# Fitting a helical minibinder to a Streptomyces activator domain

This site asks a binder to cover greasy leucines while also satisfying the charged side chains and exposed loop backbone beside them. Any polar group that gives up water needs a new partner. The target is a bacterial transcriptional activator domain-containing protein from Streptomyces sp. CA-210063, and the binder has 86 residues. All structures and outcomes here come from computational prediction, not measurement.

Target sequence: MQTGIHTGAVAAAQDLTADQPLRETAWEMLIRALYLAGRPAEAIHAYERVGRLLMTELGLQPSPALRDLSLAIRRRDRPAATPHVRGVGQGLLGMCWS

Starting binder: DPEAAINQLQRLLRYIRSLLRDRRRARAAGDDDRAASIEAEIRQYLRAAREKIRRLKRLFRDGSPEVRREIEEAEDEAEELEREAQ

Structure prediction before any mutation:
């Protein structure tokens, strides 16, 4: 059940980035959906892809918010991230809440 | 290459104009959440455009009259978009 919810969210966000490839909010949704689906490597690749697109098309780097999201995912994906992380695991997943 | 940088700035300004159009549609539809999301992106990209304009003015302070004129025209358009975004 939960896996199906995240799979559907990824598919919806993929459609949104295809329709609006320069909208950072669409990419933020995709990156968060991939992370919540347990696909952090793909979330990082999506960040790298939008970074290239923004630079090529508009000569811009991603916003600080999107960059910080990517960094937070990289930090959690490191091998030293353990089950005893101070109960902030929901807090890290909660960077997608609101 | 001033021409490439000016072309990217012009693309950014055109994209901001399209976002203003999309915000207008969202407001007309009563979709306040979508309009607010678009507004936040408009502000972000206007700030980026101002930063690019400042950099181009610095880099091409002694550039040809044509290059300086194109940068000033882009600045005028960015100011117009900023007023429209208010």
């Amino acid at each position: 059940m939960q896996t199906g919810i995240h799979t559907g969210a990824v598919a919806a966000a993929q459609d949104l980035t295809a329709d609006q490839p320069l909208r950072e909010t669409a990419w933020e949704m995709l990156i968060r959906a991939l992370y919540l689906a347990g696909r952090p490597a793909e979330a990082i690749h999506a960040y790298e892809r939008v970074g290239r697109l923004l630079m090529t098309e508009l000569g811009l780097q991603p916003s600080p918010a999107l960059r910080d999201l990517s960094l937070a995912i990289r930090r959690r994906d490191r091998p030293a991230a353990t089950p005893h992380v101070r109960g902030v695991g929901q807090g890290l997943l909660g960077m997608c809440w609101s | 290459d001033p021409e490439a940088a000016i072309n990217q700035l012009q693309r950014l300004l055109r994209y901001i104009r399209s976002l203003l159009r999309d915000r207008r549609r969202a407001r007309a539809a009563g979709d306040d959440d979508r309009a607010a999301s678009i507004e936040a992106e408009i502000r972000q990209y206007l700030r980026a455009a101002r930063e690019k304009i400042r950099r181009l003015k610095r880099l091409f302070r002694d550039g040809s009259p044509e290059v300086r004129r194109e940068i000033e025209e882009a600045e005028d358009e960015a100011e117009e978009l900023e007023r429209e975004a208010q």

The binder's first and second helices face the target segments L22 to T25 and M55 to S63. Each candidate is made from the best design so far and compared with it.

## 1. K52->F

Introduce K52->F and what you get is a large decline in predicted binding. On the binder's second helix, K52 hydrogen-bonds to the backbone of target G59 and rests against L60. A phenyl ring cannot offer that bond, which may be why no reliable complex emerges.

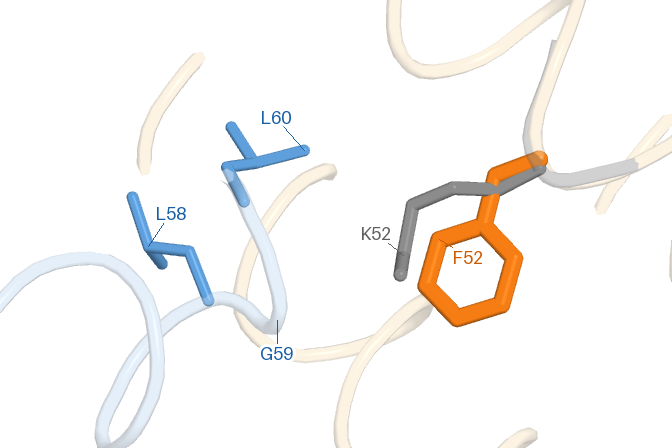
K52->F overlaid on the earlier pose near L58, G59 and L60, with the old side chain gray, the new one orange and target residues blue. These views use one predicted model apiece and draw its polar contacts as dashes; a bond that most other predictions lack is treated as absent in the text.

## 2. Y15->T and Y45->W

The binder is changed by Y15->T and Y45->W, and predicted binding suffers. Y15, on the first helix, lies against target L22, while Y45, on the second, covers L60. Threonine may be too short or tryptophan too broad, but the placement is now uncertain and the effects cannot be separated.

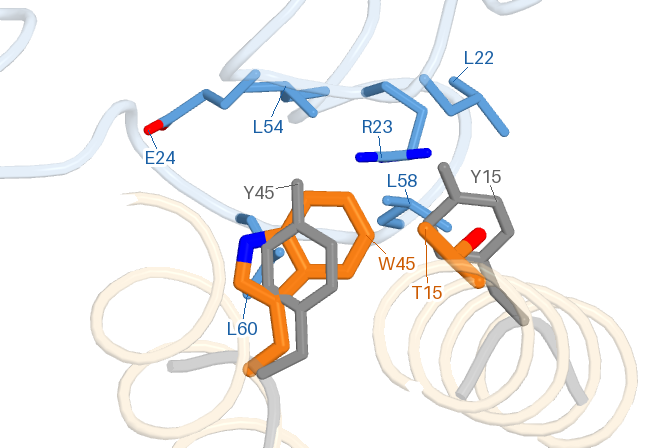
Y15->T and Y45->W, with target L22, R23, E24 and L60.

## 3. Q8->W and L12->M

The Q8->W and L12->M changes hurt modelled binding badly. Both sit on the first helix, where Q8 bonds to the backbone of target M55 and touches L58, and L12 meets L58 and L60. Either edit could spoil this fit, and there is no dependable pose to tell us which.

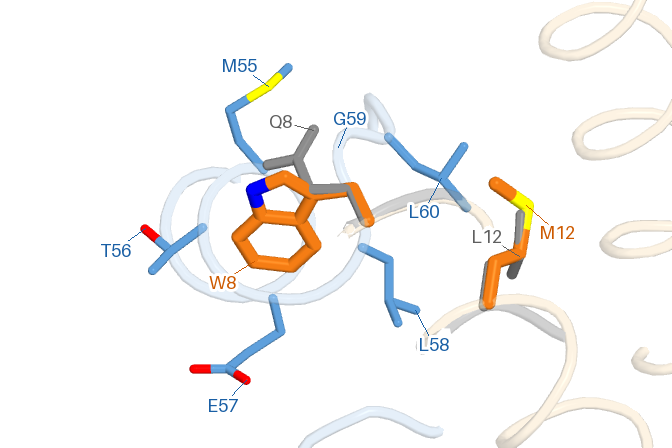
Q8->W and L12->M overlaid on the earlier pose, beside target M55 to L60.

## 4. Q44->L

For Q44->L, the prediction is essentially unchanged binding. On the second helix, leucine leans on target S63 just as glutamine does. Extra hydrophobicity apparently earns little beside a small polar residue, and Q44 stays.

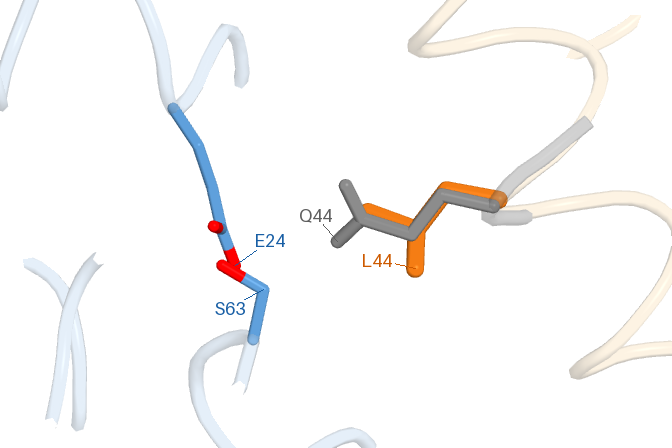
Q44->L, with target E24 and S63.

## 5. A48->I

Introduce A48->I and predicted binding declines. The alanine's methyl group, on the second helix, sits directly against target L60. The candidate has no trustworthy docking, so I can only infer that branched isoleucine needs more room than is available.

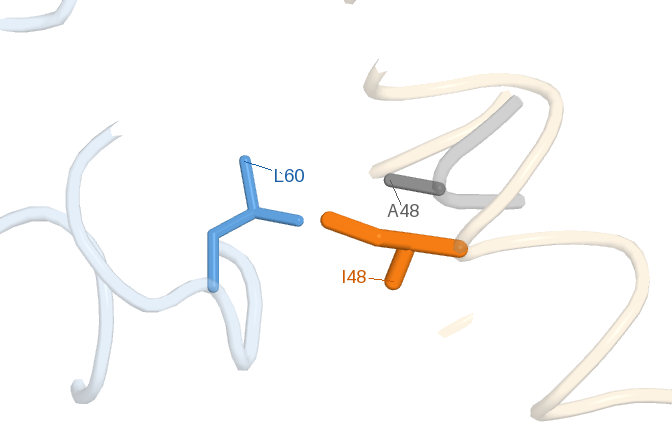
A48->I, with target L60.

## 6. L12->F and K52->M

With L12->F and K52->M, what follows is severe impairment of modelled binding and no settled pose. Both original residues touch target L60. Phenylalanine adds bulk, while methionine keeps much of lysine's length but lacks the amine that bonds to G59. Either could be responsible.

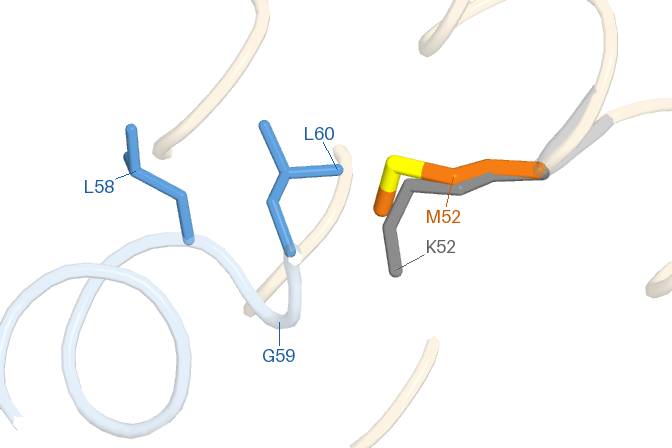
K52->M overlaid on the earlier pose, beside target L58, G59 and L60.

## 7. Q8->S and E41->F

The Q8->S and E41->F changes greatly weaken predicted binding, leaving the arrangement unresolved. On the second helix, E41 forms a salt bridge with target R23 and bonds to the E24 backbone, neither of which phenylalanine can do. Serine may also fall short of M55, so the blame is unassigned.

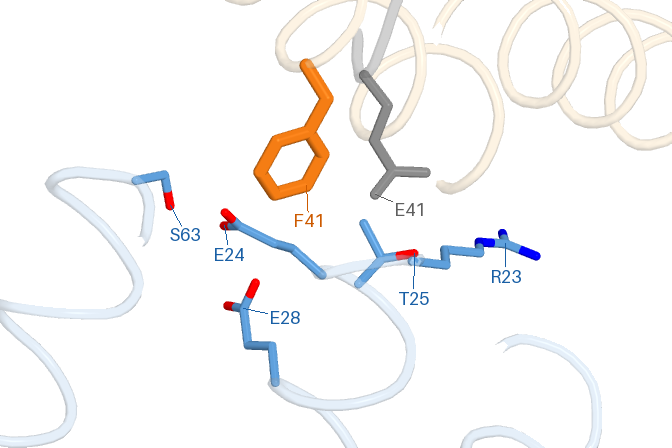
E41->F, with target R23, E24 and T25.

## 8. L12->F

For L12->F alone, the prediction is reduced binding, again without a firm placement. Leucine nestles against target L58 and L60, and a rigid ring presumably fits less well. The loss is smaller than in candidate 6, suggesting that K52->M does its own damage there.

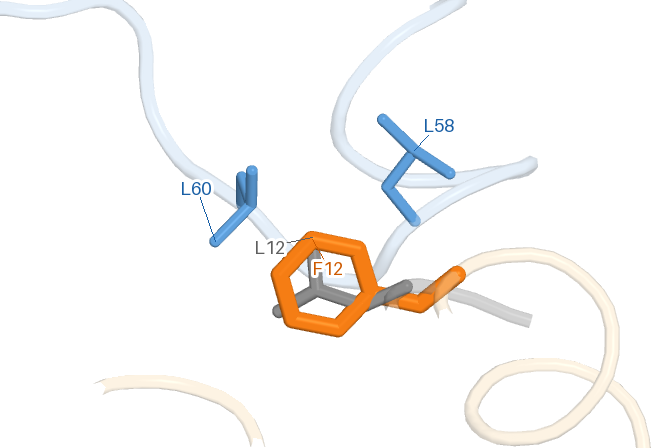
L12->F, with target L58 and L60.

## 9. Q8->H

Introduce Q8->H and what you get is an improvement in predicted binding. The backbone hydrogen bond moves from target M55 to T56, and the ring lies against G59 as well as L58. A compact, flat, polar side chain seems to suit the end of this target helix. H8 is carried forward.

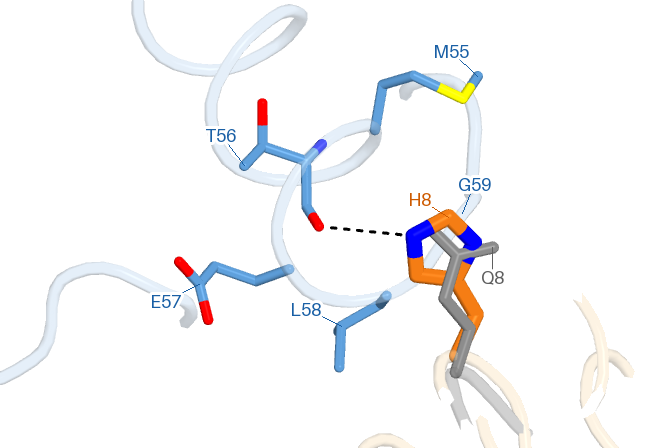
Q8->H, with target M55 to G59.

## 10. K52->S

The binder is changed by K52->S, and modelled binding falls sharply, with no credible pose. In the best design so far, K52 bonds to the backbone of target L58 and G59 and lies along L60. Serine is polar but short. Taken with the phenylalanine and methionine candidates, this suggests the position needs both reach and a hydrogen-bond donor.

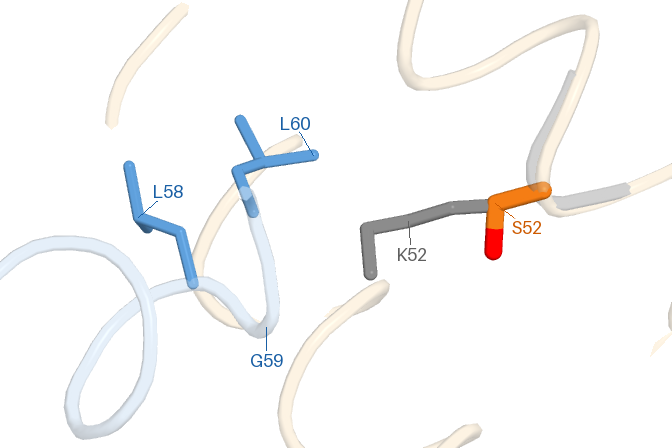
K52->S overlaid on the earlier pose, beside target L58, G59 and L60.

## 11. H8->W and R11->Q

The H8->W and R11->Q changes hurt predicted binding severely, and the docking becomes uncertain. Tryptophan replaces the small ring bonded to target T56, while glutamine removes the first helix's salt bridge from R11 to target E57. Both candidates containing W8 fare poorly, but neither tests it alone.

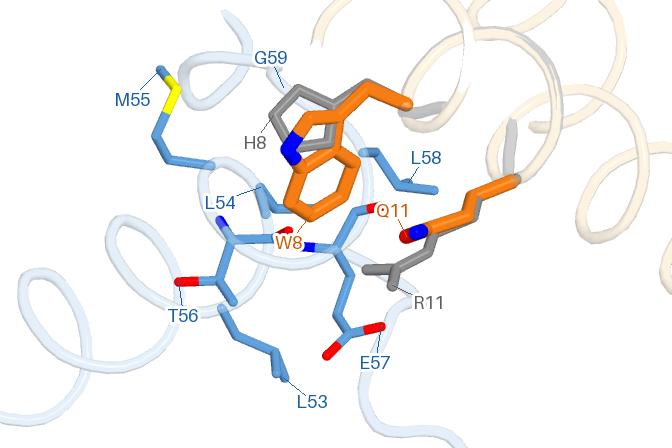
H8->W and R11->Q overlaid on the earlier pose, beside target T56 to G59.

## 12. S18->T and I38->L

For S18->T and I38->L, the prediction is enhanced binding. Position 18, on the first helix, has no lasting contact with the target before or after. On the second helix, I38 only grazes target R23, whereas leucine settles against it. That packing is a plausible explanation, though an indirect effect of T18 remains possible. Both edits are kept.

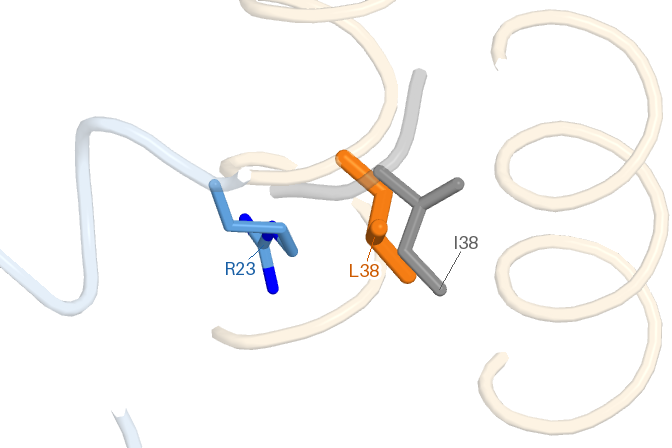
I38->L, with target R23.

## 13. L38->F and Y45->D

Introduce L38->F and Y45->D and predicted binding drops steeply. F38 still rests on target R23, but D45 loses the tyrosine's contact with L60 and its bond to the L22 backbone. Binder E41 also lets go of the E24 backbone, and A48 leaves L60. I suspect the short, charged aspartate, a poor cover for leucine, although it is not tested separately.

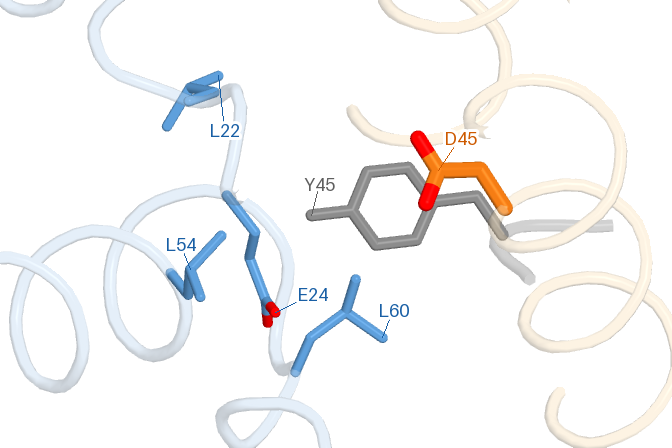
Y45->D, with target L22, E24, L54 and L60.

## 14. Y15->H

The binder is changed by Y15->H, and modelled binding is enhanced. Histidine keeps the packing and backbone bond that tyrosine now makes with target L22, but gives up a bond to the R23 backbone. Meanwhile, binder Q44 and Y45 gain hydrogen bonds to target E24. Perhaps the smaller ring lets the second helix seat better, since the local contacts alone do not explain the gain. H15 is retained.

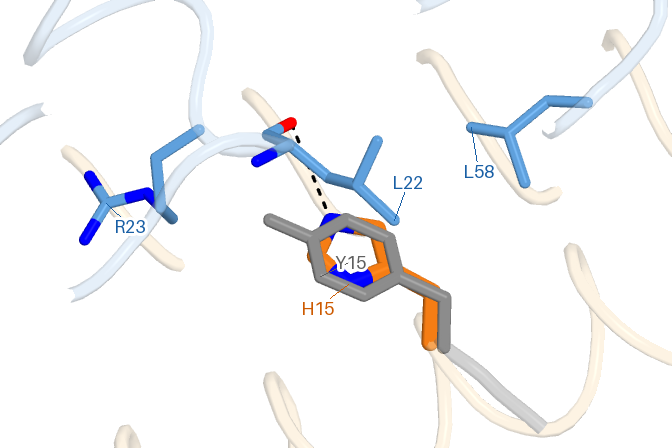
Y15->H, with target L22, R23 and L58.

## 15. L38->Y and Q44->R

The L38->Y and Q44->R changes help predicted binding. Y38 adds a hydrogen bond to target R23 while still lying against it. R44 turns glutamine's hydrogen bond with E24 into a salt bridge, bonds to the Q61 backbone and touches S63.

Elsewhere, binder R11 now packs against E57, and binder R34 no longer sits near the like-charged R23, although binder S37 loses its bond to T25. Both edits offer sensible polar partners, and both go forward with the credit undivided.

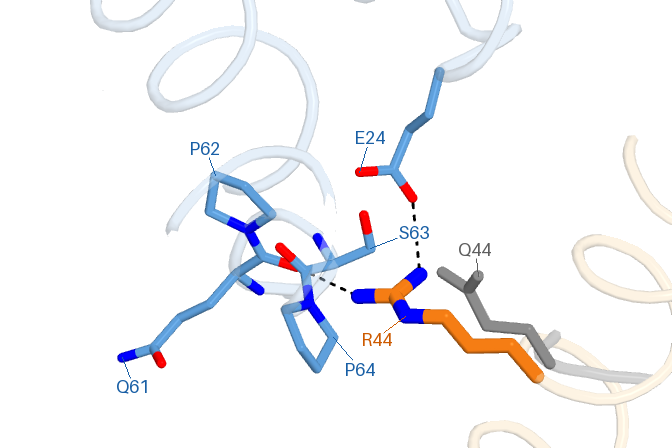
Q44->R, with target E24, Q61 and S63.

## 16. L12->D and E41->Y

For L12->D and E41->Y, the prediction is much weaker binding, with no convincing complex. Aspartate puts a charge where leucine meets target L58 and L60. Tyrosine removes the carboxylate that pairs with R23 and bonds to T25 and the E24 backbone. Any relief of repulsion between E41 and target E24 evidently does not offset the combined cost.

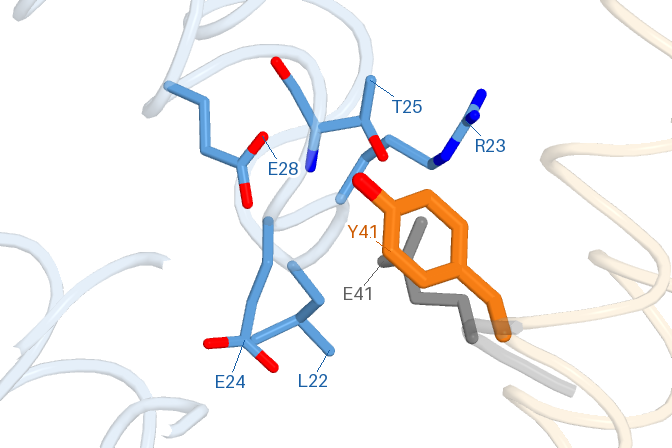
E41->Y overlaid on the earlier pose, beside target R23, E24 and T25.

## The resulting design

Candidate 15 is the best overall, with a confidently modelled interface and predicted binding far better than the start. It carries Q8->H, Y15->H, S18->T, I38->Y (by way of leucine) and Q44->R.

Final binder: DPEAAINHLQRLLRHIRTLLRDRRRARAAGDDDRAASYEAEIRRYLRAAREKIRRLKRLFRDGSPEVRREIEEAEDEAEELEREAQ

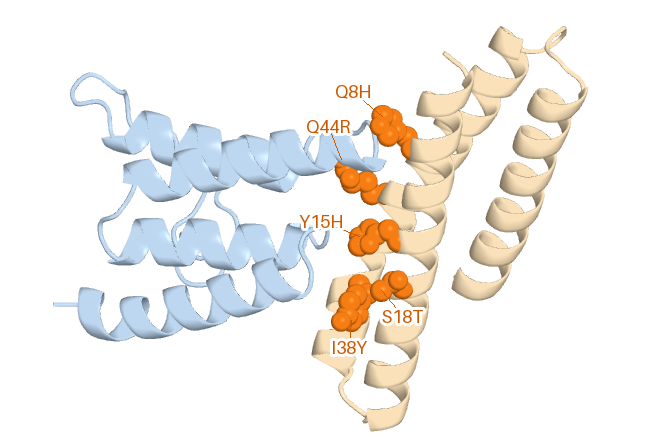
The whole final complex, with the target pale blue, the binder pale orange and side chains that differ from the start as orange spheres.

## What this target wants

Around target L58 and L60, the predictions favor a closely fitted patch of binder L12, Y45 and A48: a leucine, an aromatic ring and a very small side chain. For the exposed target backbone, they favor long, donating K52 at L58 and G59, and compact histidines at positions 8 and 15, facing T56 and L22.

The target's charges are best met by complementary partners, with binder R11 at E57, E41 and Y38 at R23, and R44 at E24, though the evidence for these comes from paired edits and modelled contacts.

The predictions argue against extra bulk at positions 12 and 48, and against a short or nonpolar residue at 52. More tentatively, they disfavor acids at 12 or 45, aromatics at 41 and tryptophan at 8.